Side-chain swaps in a minibinder against a thermonuclease family protein

The target is a bacterial thermonuclease family protein.

Target sequence: MSSTAPSNSENDLYTYKAKITSVYDGDTVTANVDLGFKTWAHGEKIRLYRINTPEVRGVERPQGLISRDWLREKLMDKEVLIRTVRDKKGKYGRYLAEIFLDGVNINEQLVEEGLAEYKEY

Starting binder sequence: QKAKDYDLSPKELRFMRREFKKYKLSLKEQRKVIEGAMKEGGVADKKAFMKALKKVAAAKKAREAAANQ

Co-folded model of the target and the binder:
């Protein structure tokens, strides 16, 4: 947790309360995002930053379903904090973000549980 | 053999996850289990799954033992 003054870094500027409304797979969710001032962005697609989970189709399907079901159990209908990497959607129409539930970084927890691996850049 | 989507029950998925976690298999190792089970009775066939799992887990244990020498 930072003890310094707020900064313009992407990590400091784009943290929002949100409610997870659906989980498509282990690294893609939909959320209603609280923008403050009684304003919400509904139905925002969120891609979990820095990780990959197995695909829910094809040969990886059993693994993908395991990761998805874990994430659904963990996050469905839960209030979370999301920290977006950038204030814009990527080329697939999704925001890249980290998701925190009760102070725990879920992107990291997926890897710790053996349900995801880190992406190489 | 061409991979196809499978209908897997929640009970089957929980069982598979329990076994993968018990043996601390990486995603790559889990994929080998799935591929092995597909060559036998299929991923949902518990006998085929366990046969493939034990083979991958034994190979993992052997690699770890060799790396510690």
């Amino acid at each position: 947790m930072s003890s310094t003054a707020p900064s313009n870094s992407e990590n400091d500027l784009y943290t929002y309360k949100a409610k997870i409304t659906s989980v498509y797979d282990g690294d893609t969710v939909t959320a209603n995002v609280d923008l403050g001032f009684k304003t919400w962005a509904h139905g925002e697609k969120i891609r979990l930053y820095r990780i990959n989970t197995p695909e829910v189709r094809g040969v990886e399907r059993p693994q993908g379903l395991i990761s998805r079901d874990w994430l659904r159990e963990k996050l469905m209908d839960k209030e979370v904090l999301i920290r977006t990497v950038r204030d814009k959607k990527g080329k697939y129409g999704r925001y890249l973000a980290e998701i925190f539930l009760d102070g725990v970084n879920i992107n990291e927890q997926l890897v710790e549980e053996g349900l995801a691996e880190y992406k190489e850049y | 053999q061409k991979a196809k989507d499978y209908d897997l029950s929640p009970k089957e998925l929980r069982f598979m996850r329990r076994e993968f976690k018990k043996y601390k298999l990486s995603l790559k190792e889990q994929r080998k289990v799935i591929e092995g089970a597909m060559k036998e009775g299929g991923v949902a066939d518990k006998k085929a799954f366990m046969k493939a799992l034990k083979k991958v887990a034994a190979a993992k244990k052997a690699r770890e033992a060799a790396a510690n020498q």

All structures and binding effects described here are computed predictions, not measurements.

Design 1. Q: The binder's loop residue Asp5 lies against target Arg57 and Arg61, forming a salt bridge with Arg57 and a hydrogen bond to the Gly58 backbone. What does reversing its charge with p.Asp5Arg do? A: Computed binding goes up, and this design becomes the current lead. Arg5 finds no lasting partner, but binder Asp7 now pairs with target Arg61, and several packing contacts come and go. The loop may settle differently, though the contacts do not clearly explain the gain.

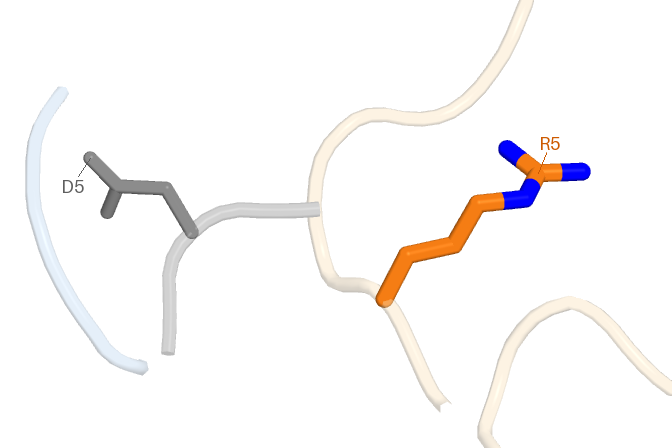
The p.Asp5Arg swap with the old binder overlaid on the new pose, old side chain gray and new orange; target residues, blue in other close-ups, are too distant to appear. Only one of the repeated predictions is pictured each time, with dashes for its possible hydrogen bonds; the text counts only contacts that most of the models share.

Design 2. Q: In binder helix 1, Arg17 and Lys21 both form salt bridges with target Glu113; Arg17 also hydrogen-bonds to its backbone and touches target Ile66 and Leu115. How does p.Arg17His + p.Lys21Met fare? A: It scores above the current lead and replaces it, carrying Arg5 along. His17 keeps the backbone bond and both hydrophobic contacts, and both new residues rest against Glu113. Close packing may suit this patch better than charge pairing, but neither swap can be credited separately.

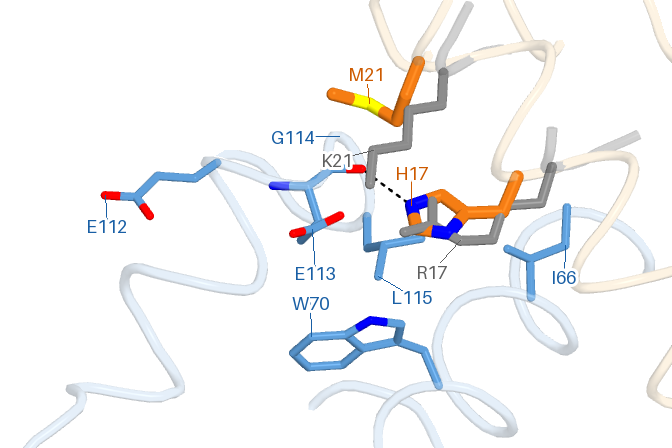
The p.Arg17His + p.Lys21Met swaps beside target Ile66, Trp70, Glu113 and Leu115.

Design 3. Q: Binder Met21 leans on target Glu113, while Gln30, in binder helix 2, hydrogen-bonds to the backbone of target Gly114. What follows from p.Met21Lys + p.Gln30Asn? A: Computed binding goes down sharply. Lys21 regains its salt bridge, Asn30 bonds to target Gln63 instead, and binder Leu27 loses its backbone bond to Gln63. The new polar contacts seem poor substitutes, though this pair alone cannot divide the blame.

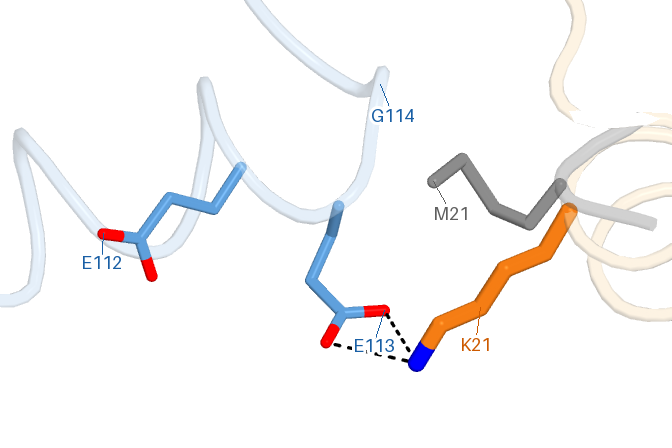
The p.Met21Lys swap near target Glu112, Glu113 and Gly114.

Design 4. Q: Leu27, in binder helix 2, nestles among target Pro54, Leu115, Ala116 and Glu117. What is the effect of p.Leu27Phe? A: The swap is expected to reduce affinity. Phe27 reaches the same residues and keeps the backbone bond to target Gln63, but binder Leu8, Leu13 and His17 each lose some packing. The bulkier ring may nudge the binder out of its fit.

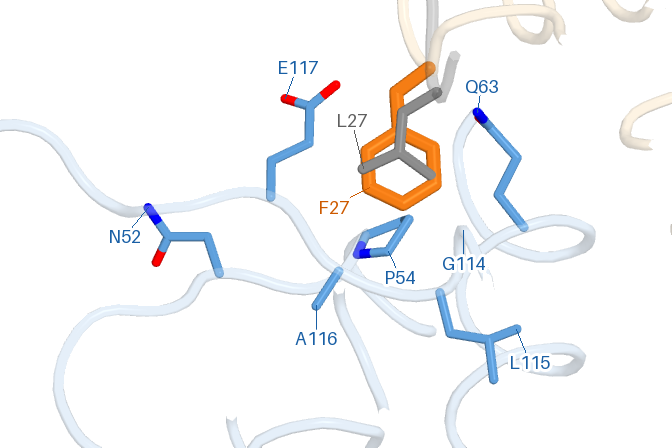
The p.Leu27Phe swap among target Pro54, Gln63, Leu115, Ala116 and Glu117.

Design 5. Q: Arg31, in binder helix 2, makes a salt bridge with target Glu60 and a hydrogen bond to target Gln63. Where does p.Arg31Val land? A: It scores far below the current lead. Val31 only grazes Gln63, and the backbone bond from binder Leu27 disappears too. A short, nonpolar side chain can replace neither of arginine's polar contacts, which probably accounts for the drop.

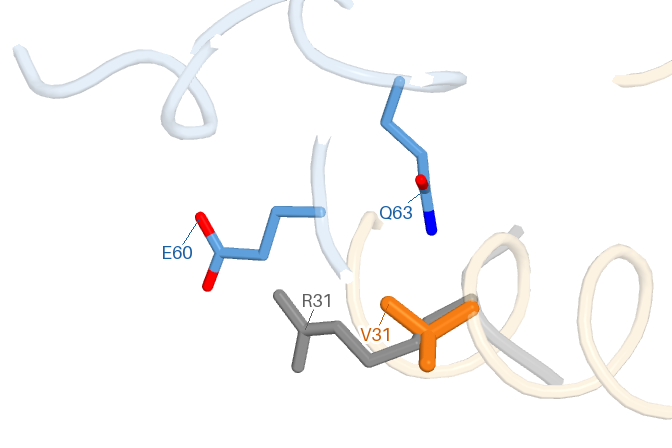
The p.Arg31Val swap opposite target Glu60 and Gln63.

Design 6. Q: Binder His17 touches target Ile66, Glu113 and Leu115, and Ile34, in binder helix 2, covers target Pro62 and Gln63. What happens with p.His17Glu + p.Ile34Val? A: Computed binding goes down steeply. The complex cannot be modelled reliably, so the new contacts are unknown. Repulsion between Glu17 and target Glu113 is plausible, although the smaller Val34 could contribute.

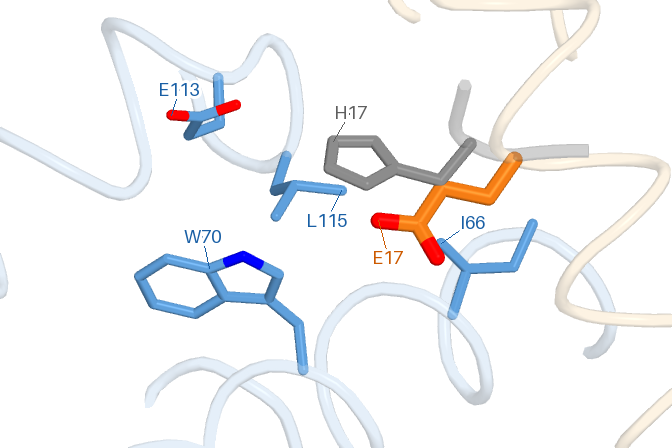
The p.His17Glu swap with target Ile66, Trp70, Glu113 and Leu115.

Design 7. Q: Pro10, in binder helix 1, just brushes target Asp69. How does p.Pro10Asp compare? A: This design scores below the current lead. Asp10 puts a negative charge near Asp69, and binder Leu13 loses its contact with that residue. Repulsion between the two acids is the likely cost.

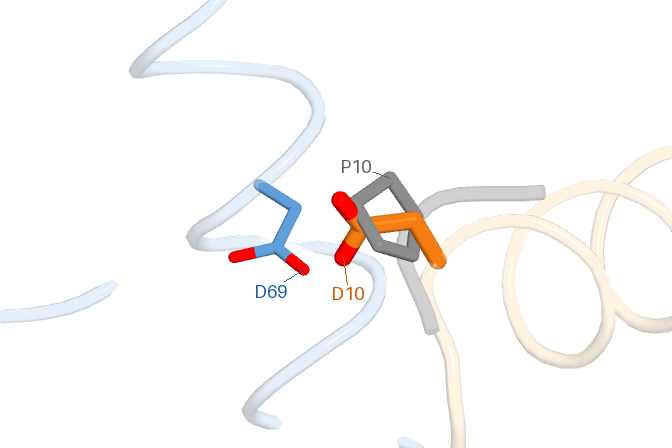
The p.Pro10Asp swap next to target Asp69.

Design 8. Q: The binder's loop residue Asp7 forms a salt bridge with target Arg61. What comes of p.Asp7Asn? A: Computed binding is essentially unchanged, and the current lead stays. Asn7 holds no persistent contact, while binder Tyr6 picks up target Pro62. The bridge appears dispensable, perhaps because water competes for it or the new packing compensates.

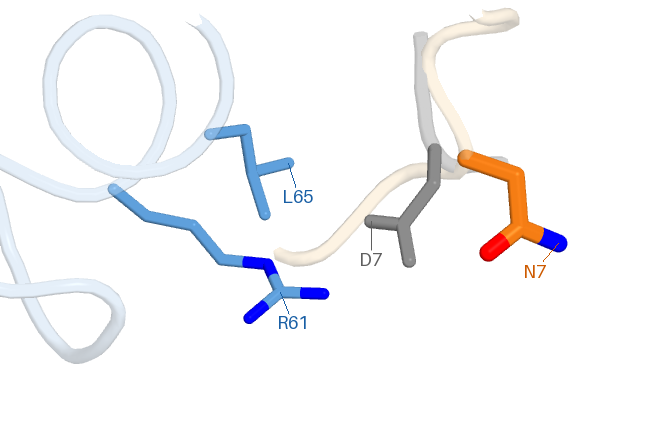
The p.Asp7Asn swap near target Arg61 and Leu65.

Design 9. Q: Binder His17 fits against target Ile66, Glu113 and Leu115 while bonding to the Glu113 backbone. What does another ring, through p.His17Tyr, bring? A: It is expected to reduce affinity. Tyr17 keeps the backbone bond and hydrophobic contacts, and exchanges packing against Glu113 for a hydrogen bond to it. Binder Leu13 also slips off target Asp69, suggesting that the larger ring costs more in fit than the added bond returns.

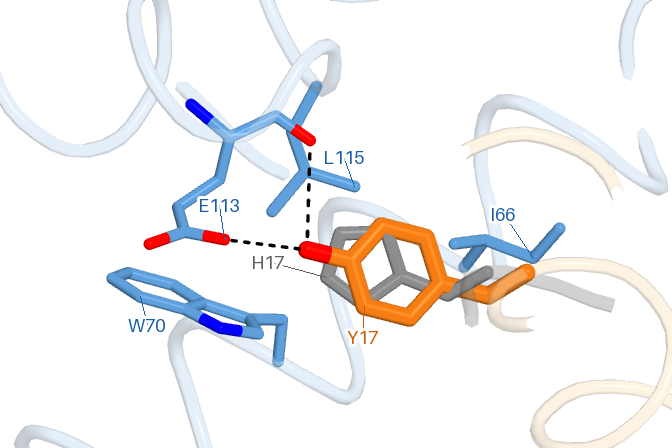
The p.His17Tyr swap beside target Ile66, Trp70, Glu113 and Leu115.

Design 10. Q: Binder Gln30 hydrogen-bonds to the backbone of target Gly114. What does p.Gln30Asn do by itself? A: Computed binding goes down by a wide margin. Asn30 only skims target Gln63 and Gly114. It carries the same amide on a chain one carbon shorter, so reach seems decisive. This swap could be enough to explain design 3, leaving the effect of Lys21 there unresolved.

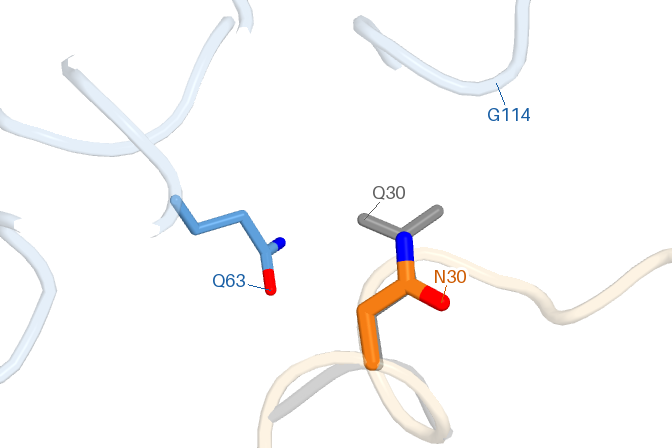
The p.Gln30Asn swap facing target Gln63 and Gly114.

Design 11. Q: Binder Asp7 pairs with target Arg61, and binder Met21 rests on target Glu113. How does p.Asp7Pro + p.Met21Ile turn out? A: The pair scores far below the current lead. Pro7 has no stable partner, and Ile21 hardly reaches Glu113. Since design 8 tolerates losing the salt bridge, a proline-constrained loop or poorer packing at position 21 is the likelier cause.

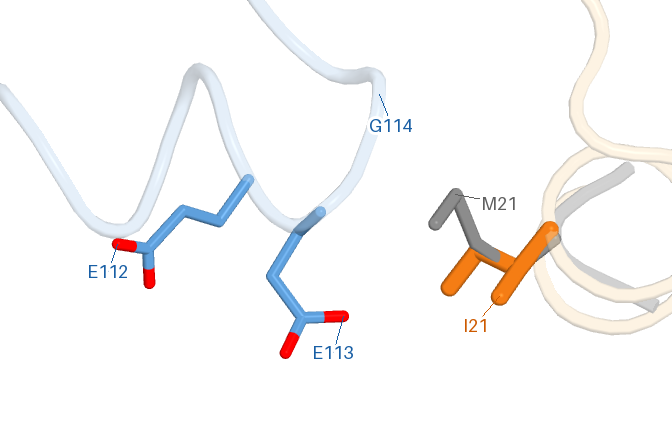
The p.Met21Ile swap near target Glu112, Glu113 and Gly114.

Design 12. Q: Phe20, in binder helix 1, lies against target Ile66. What is the result of p.Phe20Glu? A: The swap is expected to reduce affinity greatly. Glu20 makes no sustained contact with the target. A charged carboxylate prefers water to a hydrocarbon surface, so it probably leaves Ile66 less well covered.

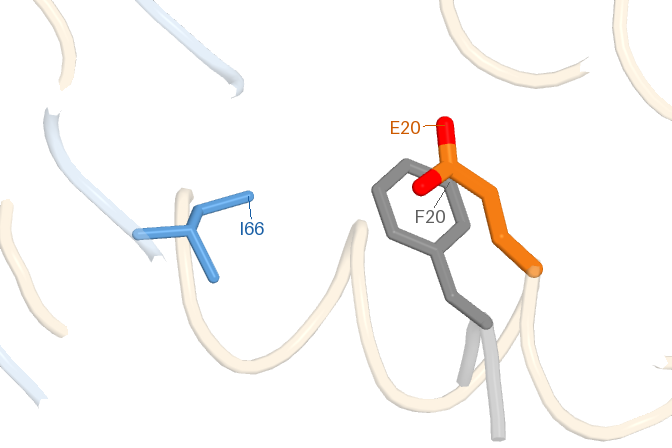
The p.Phe20Glu swap alongside target Ile66.

Design 13. Q: The binder's loop residue Leu8 touches target Pro62, and Arg14, in binder helix 1, forms a salt bridge with target Glu73. What about p.Leu8Ala + p.Arg14Trp? A: Computed binding goes down a long way. Neither new residue engages the target consistently, and binder Phe20 comes off target Ile66. Lost hydrophobic packing, the lost charge pair or both could be responsible.

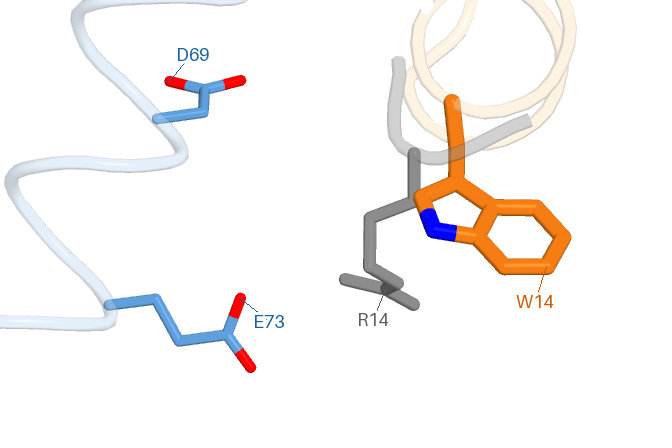
The p.Arg14Trp swap with target Asp69 and Glu73.

Design 14. Q: Binder Ile34 sits against target Pro62 and Gln63. How does p.Ile34Met perform? A: It scores about level with the current lead and is not carried forward. Met34 covers the same residues, suggesting that this spot accepts similarly sized hydrophobic side chains of different shape.

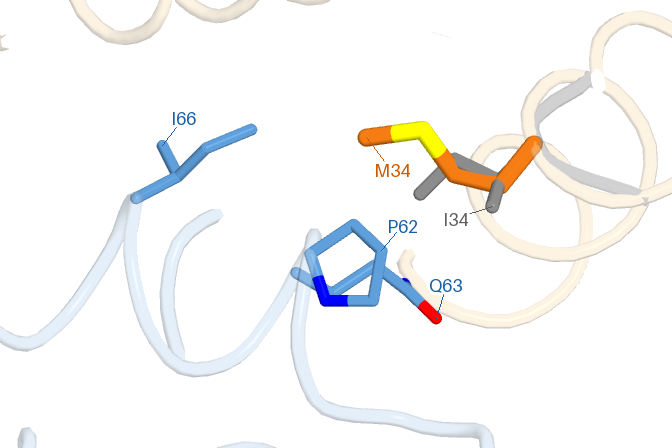
The p.Ile34Met swap near target Pro62, Gln63 and Ile66.

Design 15. Q: Binder Pro10 lightly touches target Asp69, and binder His17 contacts target Ile66, Glu113 and Leu115. Where does p.Pro10Asn + p.His17Glu stand? A: It scores far below the current lead, and no trustworthy bound arrangement emerges. Its resemblance to design 6 points to Glu17 being repelled by target Glu113, though neither design isolates that swap.

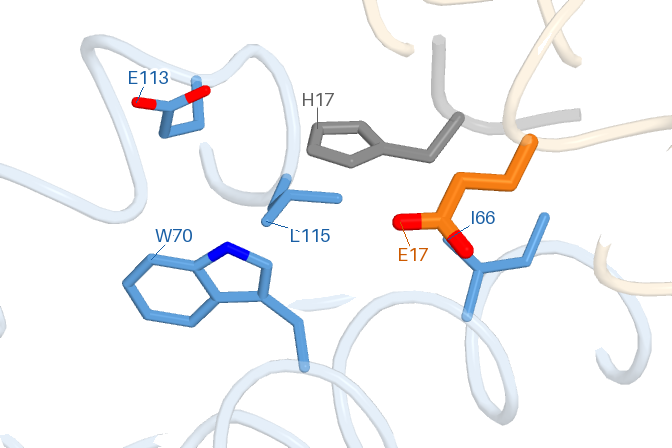
The p.His17Glu swap amid target Ile66, Trp70, Glu113 and Leu115.

Design 16. Q: Binder Asp7 and Arg14 form salt bridges with target Arg61 and Glu73, respectively. What does p.Asp7Glu + p.Arg14Met do? A: Together the swaps are expected to reduce affinity substantially. Glu7 preserves its bridge, whereas Met14 finds no regular partner. As in design 13, losing the link to Glu73 is a plausible cause, but the longer Glu7 may also disturb the loop.

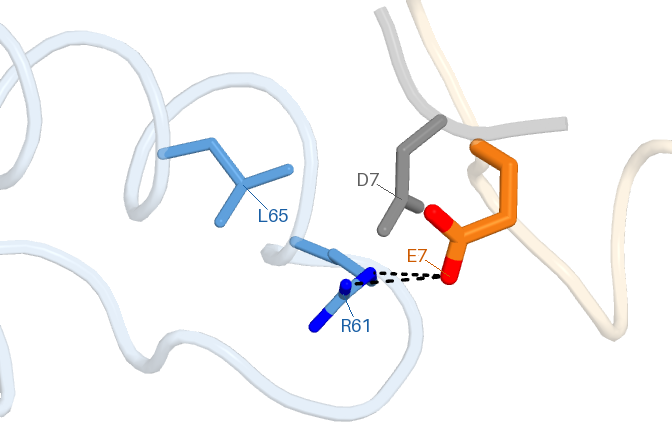
The p.Asp7Glu swap beside target Arg61 and Leu65.

The best design overall is design 2, carrying p.Asp5Arg + p.Arg17His + p.Lys21Met. It scores far above the starting binder, and its interface is predicted with confidence.

Final binder sequence: QKAKRYDLSPKELRFMHREFMKYKLSLKEQRKVIEGAMKEGGVADKKAFMKALKKVAAAKKAREAAANQ

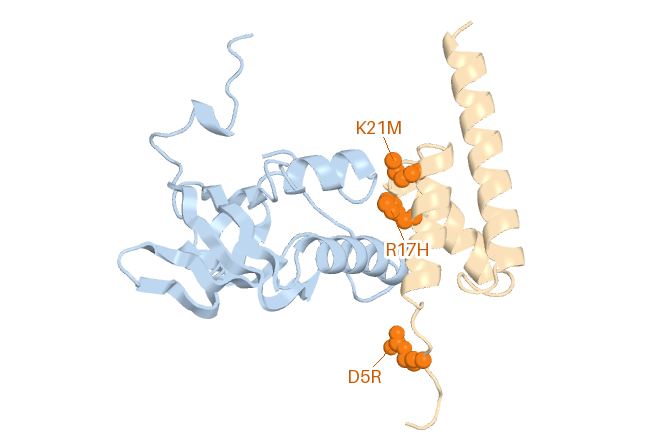
The whole final complex, with the target pale blue, the binder pale orange and the side chains that differ from the start as orange spheres.

Against this target, the predictions favor hydrophobic packing supported by polar side chains with enough reach. The clearest evidence, from single swaps, is for binder Gln30 reaching the target's Gly114 backbone, binder Arg31 engaging target Glu60 and Gln63, and binder Phe20 covering target Ile66. Size also seems to count: leucine is preferred to phenylalanine at binder position 27 and histidine to tyrosine at 17, while 34 takes isoleucine or methionine.

Paired swaps suggest keeping binder His17 and Met21 together against target Glu113 and, less certainly, binder Arg14 opposite target Glu73 and binder Leu8 on target Pro62. In the binder's loop, arginine is favored over aspartate at 5 for unclear reasons, and the charge at 7 looks optional. The predictions argue against shortening binder residues 30 or 31, and against acids at binder positions 10, 20 and probably 17, where they would face the target's own acids or its hydrophobic surface.